User: The target is the acyl carrier protein AcpXL from Gammaproteobacteria.

Target sequence: MNHQDVVAKLIELVTPFAEGRALVINETTGITSELGLDSLKVMDLVVAVEDEFDISVPINALAEVRTVGDFASLIQKSAG

Starting antibody Fv, with heavy (HC) and light (LC) chains each numbered sequentially: VH: EVKLVESGGDLVKPGGSLKLSCAASGFKLSNFYMSWVRQTPDKRLEWVATIEPKDGETYYPDSVKGRFTISRDNAKNTLYLQIDSLKSEDTAIYFCAREGTALIFGYWGQGTSVTVSS VL: DIVMTQSPATLSVTPGDRVSLSCRASQTGELGVHWYQQKSHESPRLLIKFFARLESGIPSRFSGSGSGSDFTLSINSVEPEDVGVYYCQNDYDGLVTFGGGTKLEIK

Structure prediction before any mutation:
């Protein structure tokens, strides 16, 4: 799965968490900063990602994830 | 469908060794944290080993470190637990589990029984 | 070391009762604890993650709550099929610790 395919799928997973926001979601979108997710909602998103991509997301690697694009890159590494 | 099937449990003497297997199907084992969790006769649950996806870094609690070795064979999609220098305290049912983020054990096998007795 | 204390050790109840099971962690991460059910002769089954999030396929009579170091699993109307042992699980500093379990029985 190439980077843009992962980004597209990840945007689908993130969209419910952006409900009520007038926000265009793309790979530069900040996961906590722009989507307003607290720690529990971030973990809800992570669980959805793990289910969608059939991977485990390393918890120590999540600290480096700031944007949708960062998360997509981590998913690619974990699936590759 | 995710499925985990453990095998290799036996009656063994103290000081012996045993290798447990966990056959995985429905997912690529190397993409997940995989763990062994045991249940002792008093029904307590104890985590005993984890292997990371991809790079295969391994982790153990101090209680078993040096005696237990988790490993996998990606071609066979099979997880292993080697138990050396067996002690009576190692008597338990050993479960294979697929681990998610935050060490959540969402899928468990049925377990294999290890009894350590003179 | 993390100590997980579950209480009571055993609950004997009548179907339809509302019950609460307690779990106290000596230290816990911000995501709280996870809860598992184990029925007789079965493997543990994940019920609740992140102290309050119900796992897919788990009946809505189960719920979780908690704050700080104190967590509760509730069953608002116990059914006979709920008999089993309930475990809480903490992850702190990369170590996994389970509570000693609460056995739920039907009178």
């Amino acid at each position: 799965m190439n980077h843009q395919d992962v980004v597209a799928k990840l945007i689908e997973l993130v969209t419910p968490f952006a409900e009520g926001r007038a926000l265009v979601i793309n790979e530069t979108t900040g996961i906590t900063s722009e989507l307003g997710l607290d720690s529990l909602k971030v973990m809800d998103l992570v669980v959805a990602v793990e289910d969608e991509f059939d991977i485990s997301v390393p918890i120590n690697a999540l600290a480096e994830v700031r944007t949708v694009g960062d998360f997509a890159s981590l998913i690619q590494k974990s699936a590759g | 469908e995710v499925k985990l099937v453990e095998s290799g449990g036996d009656l063994v003497k103290p000081g012996g060794s045993l290798k447990l297997s966990c056959a995985a199907s429905g997912f690529k084992l190397s993409n997940f944290y995989m763990s062994w969790v045991r249940q002792t006769p008093d029904k307590r649950l104890e985590w005993v080993a984890t292997i990371e996806p991809k790079d295969g870094e391994t982790y153990y609690p101090d209680s078993v470190k040096g005696r237990f070795t988790i490993s996998r064979d990606n071609a066979k999609n099979t997880l292993y637990l080697q138990i050396d220098s067996l002690k009576s305290e190692d008597t338990a049912i050993y479960f294979c589990a697929r681990e998610g983020t935050a060490l959540i054990f969402g899928y468990w096998g049925q377990g294999t029984s290890v009894t350590v007795s003179s | 070391d993390i100590v997980m204390t579950q209480s009571p050790a055993t609950l004997s109840v009548t179907p339809g009762d509302r019950v609460s099971l307690s779990c106290r962690a000596s230290q816990t991460g911000e995501l709280g604890v996870h809860w598992y059910q184990q029925k007789s002769h079965e493997s543990p089954r994940l019920l609740i993650k992140f102290f309050a999030r119900l796992e897919s396929g788990i009946p809505s009579r189960f719920s979780g709550s908690g704050s700080g170091s104190d967590f509760t699993l509730s069953i608002n109307s116990v059914e006979p099929e709920d008999v089993g042992v309930y475990y809480c699980q903490n992850d702190y500093d990369g170590l996994v610790t389970f509570g000693g379990g609460t056995k739920l029985e039907i009178k």

All structures and binding outcomes here are computed predictions, not measurements.

Step 1 makes HC P53T and HC T101L. The starting design has no reliably modelled position on the target, so the old contacts are unknown. Would it be predicted to bind better or worse?

Reply: Worse, apparently. The variant has no reliable position either, so contacts offer no explanation. The starting design remains the current lead.

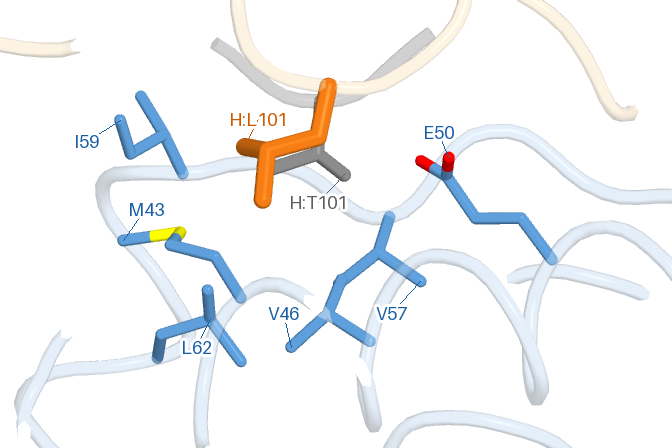
HC T101L near target Met43, Val46 and Glu50, with the old side chain gray, the new one orange and target residues blue. The close-ups each come from a single predicted structure, whose polar contacts are dashed; the discussion ignores those that don't recur across predictions.

User: Step 2 makes HC N31T and LC R53F, again with no known contacts. Can you say whether the modelled binder attaches better than before?

Reply: No, it is predicted to attach less well. Its placement stays uncertain, and both mutations are dropped.

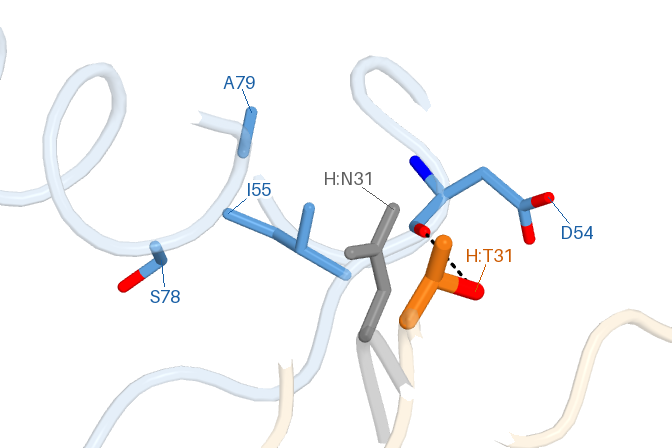
HC N31T with target Asp54, Ile55, Ser78 and Ala79.

User: Step 3 makes HC Y33F and HC G100E, whose old residues also lack known partners. Is predicted binding preserved, improved or reduced?

Reply: Reduced. Removing a hydroxyl and adding an acid yields no dependable complex, so the current lead stands.

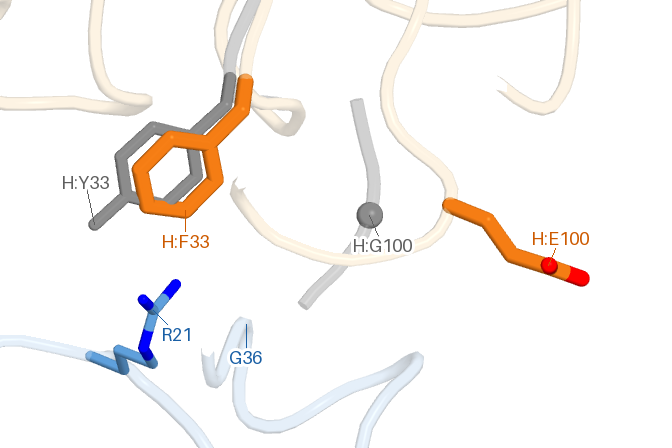
HC Y33F and G100E with target Arg21 and Gly36, the old binder overlaid on the new pose.

User: Step 4 makes HC N31Q and LC L31V, with the old contacts still unknown. Does this weaken the computed interaction?

Reply: Yes, it weakens it. There is still no trustworthy interface to show why, and neither mutation is kept.

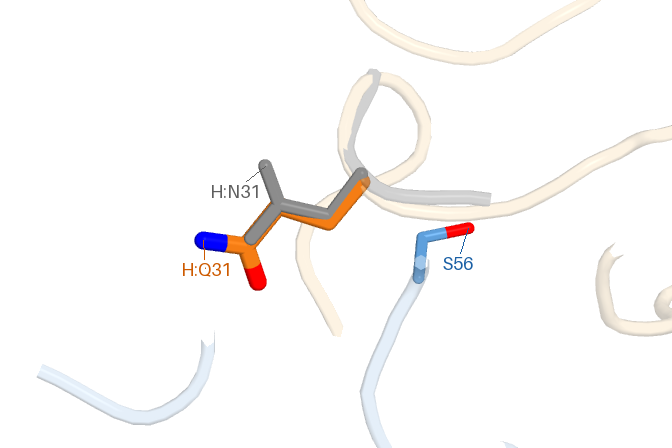
HC N31Q with target Ser56, the old binder overlaid on the new pose.

User: Step 5 makes HC Y33G and HC G100K, neither with established contacts. Should I expect binding to stay intact or change?

Reply: Expect a change for the better, and a credible complex. HC Gly33 forms a backbone hydrogen bond to target Ser56, while HC Lys100 grazes Glu50, Asp51, Ile55 and Ser56. Losing the ring may let CDR-H1 approach the target's loop, and lysine plausibly suits the acidic helix nearby. Their shares cannot be separated, and both enter the current lead.

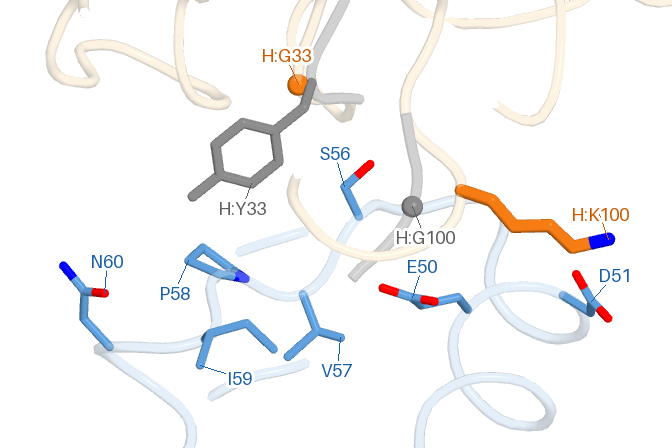
HC Y33G and G100K with target Glu50, Asp51 and Ser56 to Asn60.

User: Step 6 makes HC F32K and LC R53E. HC Phe32 rests against target Asp54, Ile55 and Ser56. LC Arg53 touches target Leu40, lies near the like-charged Lys41 and forms a salt bridge with Asp44. Could the modelled hold become tighter?

Reply: No, a much looser hold is predicted, and the binder no longer settles in a clear position. Glutamate could repel target Asp44, and lysine lacks the ring's flat packing surface. Either may be responsible, and both are discarded.

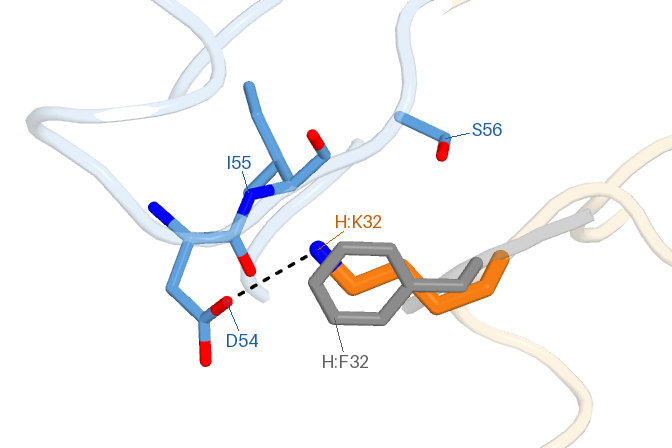
HC F32K with target Asp54, Ile55 and Ser56.

User: Step 7 makes HC T101R and LC F50I. HC Thr101 hydrogen-bonds to target Glu50, and LC Phe50 lies against target Met43 and Val47. Would predicted binding be better or worse?

Reply: Far worse, with no dependable placement. Arginine may be too long for this spot despite the nearby acid, and isoleucine may cover the hydrophobic helix face less fully than phenylalanine. The current lead is unchanged.

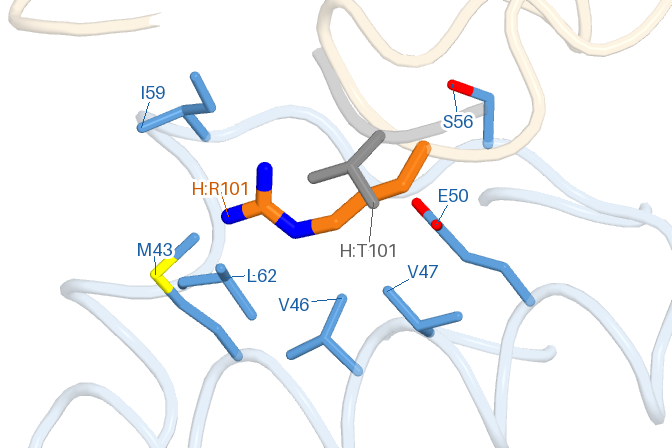
HC T101R with target Met43, Val46, Val47 and Glu50.

User: Step 8 makes HC N31W and HC T101K. HC Asn31 nestles against target Ile55 and Ala79 and shares a backbone-to-backbone hydrogen bond with Ser56. HC Thr101 bonds to target Glu50. Does the modelled binder attach better now?

Reply: No, it is predicted to attach much less well, and its position becomes uncertain. Tryptophan could crowd the backbone pairing, or lysine could overfill the threonine's site. Neither is retained.

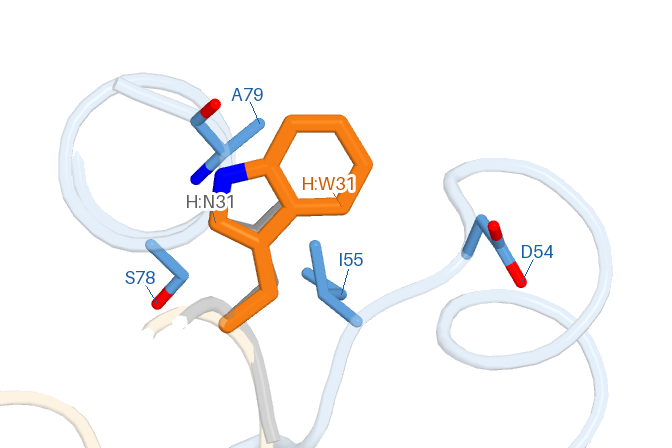
HC N31W with target Asp54, Ile55, Ser78 and Ala79, the variant overlaid on the earlier pose.

User: Step 9 makes LC D93E in CDR-L3, where the aspartate has no lasting contact with the target. Is computed binding preserved, improved or reduced?

Reply: Improved, and the mutation joins the current lead. LC Glu93 keeps the charge and makes no lasting contact either, so the contacts do not explain the gain.

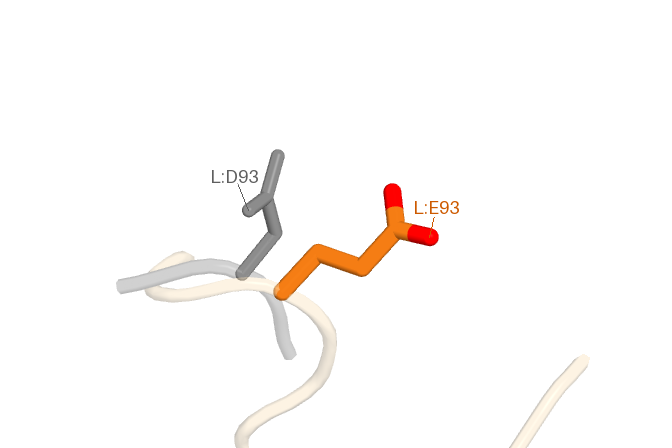
LC D93E, with no target residue close enough to draw.

User: Step 10 makes HC A102T. This CDR-H3 alanine sits against target Ile59. Does the mutation weaken the predicted interaction?

Reply: Yes, it weakens it greatly, leaving no convincing complex. Threonine adds a branch and a hydroxyl, which may disturb the loop's shape or its fit against the target. Alanine stays.

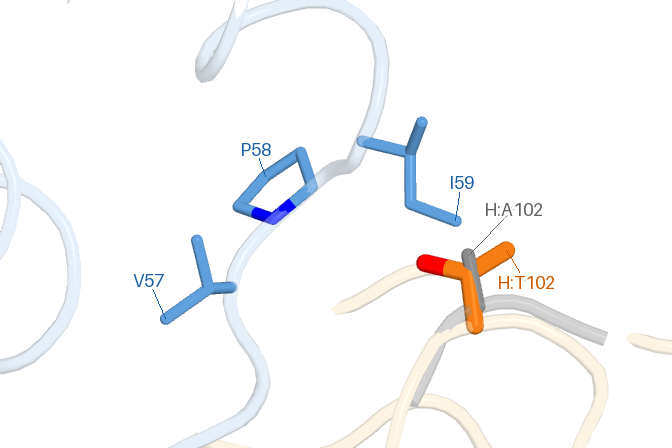
HC A102T with target Val57, Pro58 and Ile59.

User: Step 11 makes HC E99V and HC T101V. HC Glu99 has a backbone hydrogen bond to target Ser56, while HC Thr101 touches target Met43 and bonds to Glu50. Should I expect binding to stay intact or change?

Reply: Expect it to change for the better. HC Val99 keeps the bond to Ser56. HC Val101 packs against Met43, Val46 and Glu50 and makes a backbone hydrogen bond to Glu50, though HC Ala102 loses touch with target Ile59.

Valine is threonine's shape without the hydroxyl, which probably suits this partly hydrophobic site, and removing an acid may help beside an acidic target. Both pass into the current lead, with the credit undivided. The earlier leucine, arginine and lysine at HC 101 are all longer, hinting at a size limit, though each came with another mutation.

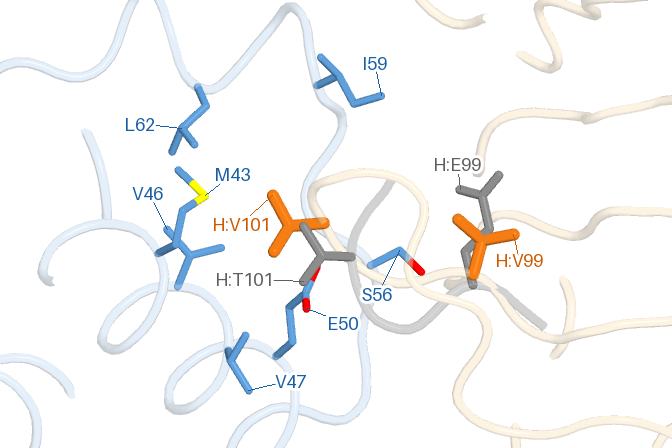
HC E99V and T101V with target Met43, Val46, Glu50 and Ser56.

User: Step 12 makes HC G33W and HC A102T. HC Gly33 has its backbone bond to target Ser56, and HC Ala102 now has no persistent contact. Could these give a tighter modelled hold?

Reply: No, a far looser one is predicted. HC Trp33 keeps the bond and leans on Ser56, and HC Thr102 reaches target Ile59, but HC Val101 loses target Met43. The added bulk may displace CDR-H3. A102T was already unfavorable alone, so tryptophan's share is unclear. Both are set aside.

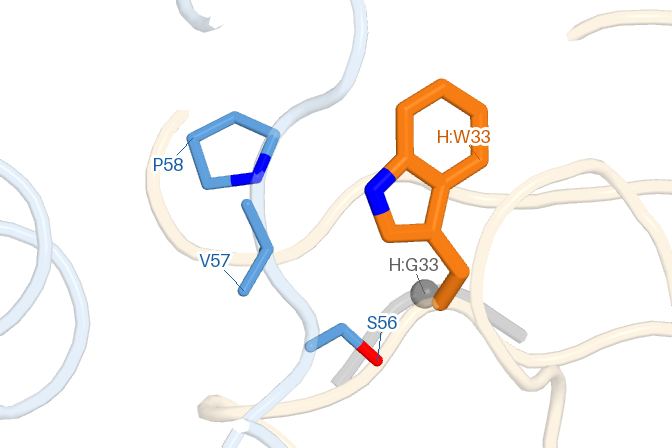
HC G33W with target Ser56, Val57 and Pro58.

User: Step 13 makes HC K28T and HC G33W. HC Lys28 only brushes target Gly80, and HC Gly33 bonds to target Ser56. Would the binder be predicted to bind better or worse?

Reply: Far worse, and it cannot be placed reliably. Tryptophan at HC 33 has now featured in two large predicted losses, suggesting little room there, although losing the lysine could also matter. The current lead stands.

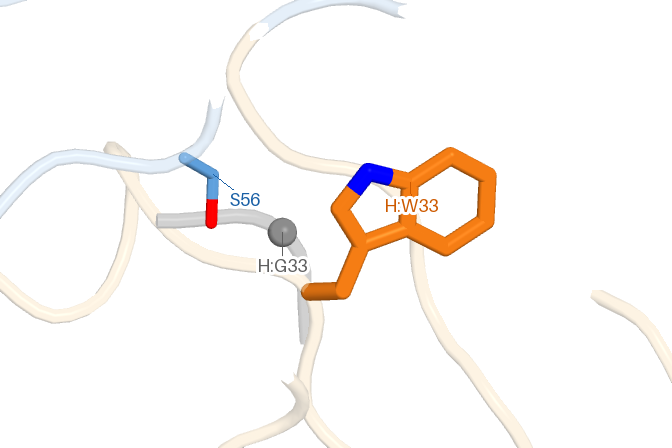
HC G33W with target Ser56.

User: Step 14 makes LC L31I. This CDR-L1 leucine packs against target Ser39, Leu40 and Met43. Can you say whether the modelled binder attaches better?

Reply: No, it is predicted to attach less well. LC Ile31 loses those contacts and merely skims target Ile59. The two side chains are equally large, so shape probably matters: branching next to the backbone, as in the valine of step 4, may fit poorly here. Leucine stays.

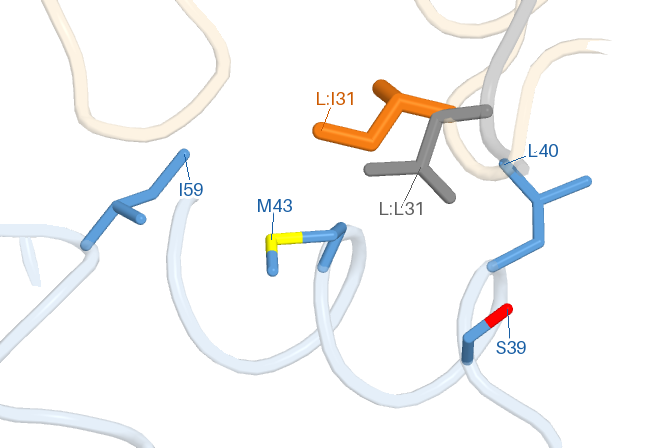
LC L31I with target Ser39, Leu40, Met43 and Ile59.

User: Step 15 makes HC F32N and HC A102T. HC Phe32 covers target Asp54, Ile55 and Ser56, while HC Ala102 has no regular partner. Is predicted binding preserved, improved or reduced?

Reply: Sharply reduced. HC Asn32 bonds to the backbone of target Asp54 and touches Ile55, and HC Thr102 meets target Met43. HC Arg98 gains a salt bridge with Asp54, HC Lys100 reaches Val47 and HC Val101 reaches Ile59, but LC Leu31 loses Ser39 and Met43. The interface seems to shift, and the new contacts evidently do not compensate. With A102T present, asparagine's own effect is uncertain. Neither is kept.

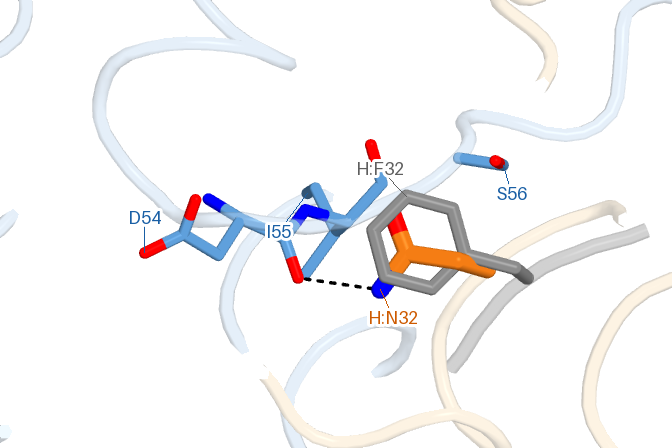
HC F32N with target Asp54, Ile55 and Ser56.

User: Step 16 makes HC D55G and LC D91P. Neither aspartate contacts the target consistently. Does this weaken the computed interaction?

Reply: No, the predicted interaction tightens, and both enter the current lead. The new residues make no consistent contacts either, so any reason is indirect. Shedding negative charge may ease repulsion from the acidic target, or glycine and proline may favor useful loop shapes.

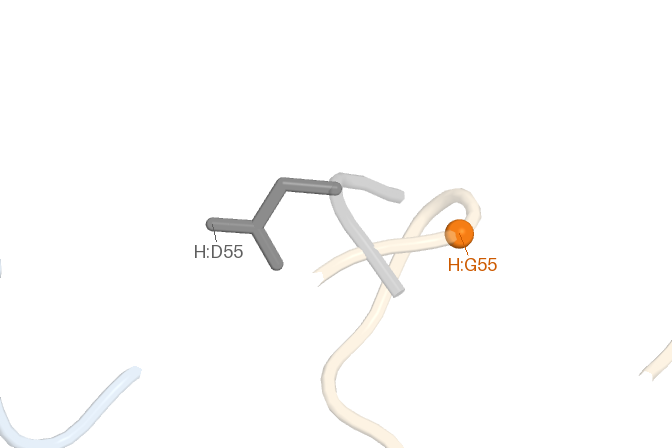
HC D55G, with no target residue close enough to draw.

User: Which design is best overall, and what does this target want from a binder?

Reply: The step 16 design is best, with a confidently modelled interface and far better predicted binding than the start. It carries HC Y33G, D55G, E99V, G100K and T101V, plus LC D91P and D93E.

Final sequence: VH: EVKLVESGGDLVKPGGSLKLSCAASGFKLSNFGMSWVRQTPDKRLEWVATIEPKGGETYYPDSVKGRFTISRDNAKNTLYLQIDSLKSEDTAIYFCARVKVALIFGYWGQGTSVTVSS VL: DIVMTQSPATLSVTPGDRVSLSCRASQTGELGVHWYQQKSHESPRLLIKFFARLESGIPSRFSGSGSGSDFTLSINSVEPEDVGVYYCQNPYEGLVTFGGGTKLEIK

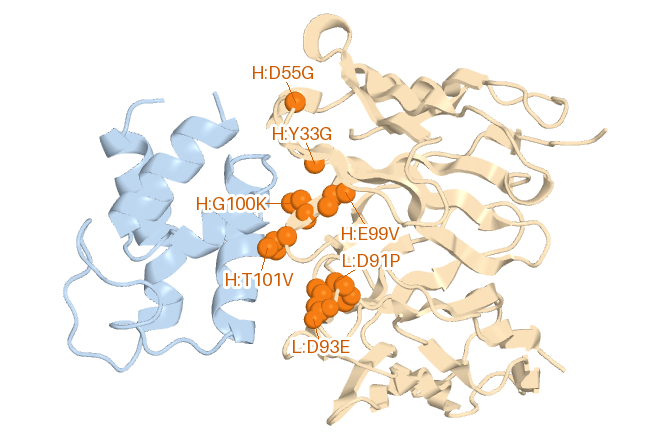
The final complex, with the target pale blue, the binder pale orange and side chains that differ from the start as orange spheres.

The predictions favor hydrophobic cover for the target's helix face at Leu40, Met43, Val46 and Val47, supplied by leucine at LC 31, phenylalanines at LC 50 and 51, and a compact valine at HC 101. They favor positive partners for the neighboring acids: LC Arg53 pairs with target Asp44, and HC Lys100 now pairs with Asp51.

At the target's loop, they favor backbone hydrogen bonds to Ser56 from HC Asn31, Gly33 and Val99, with HC Phe32 against Asp54 and Ile55. At the edges, HC Lys28 and Lys54 bond to the backbones of target Gly80 and Ser78, and LC Glu30 bonds to Ser39.

The clearest things to avoid, each predicted to hurt on its own, are threonine at HC 102 and isoleucine at LC 31. Paired mutations also argue, less firmly, against bulky rings at HC 33, long side chains at HC 101, an acid at LC 53, and giving up the phenylalanines at HC 32 and LC 50.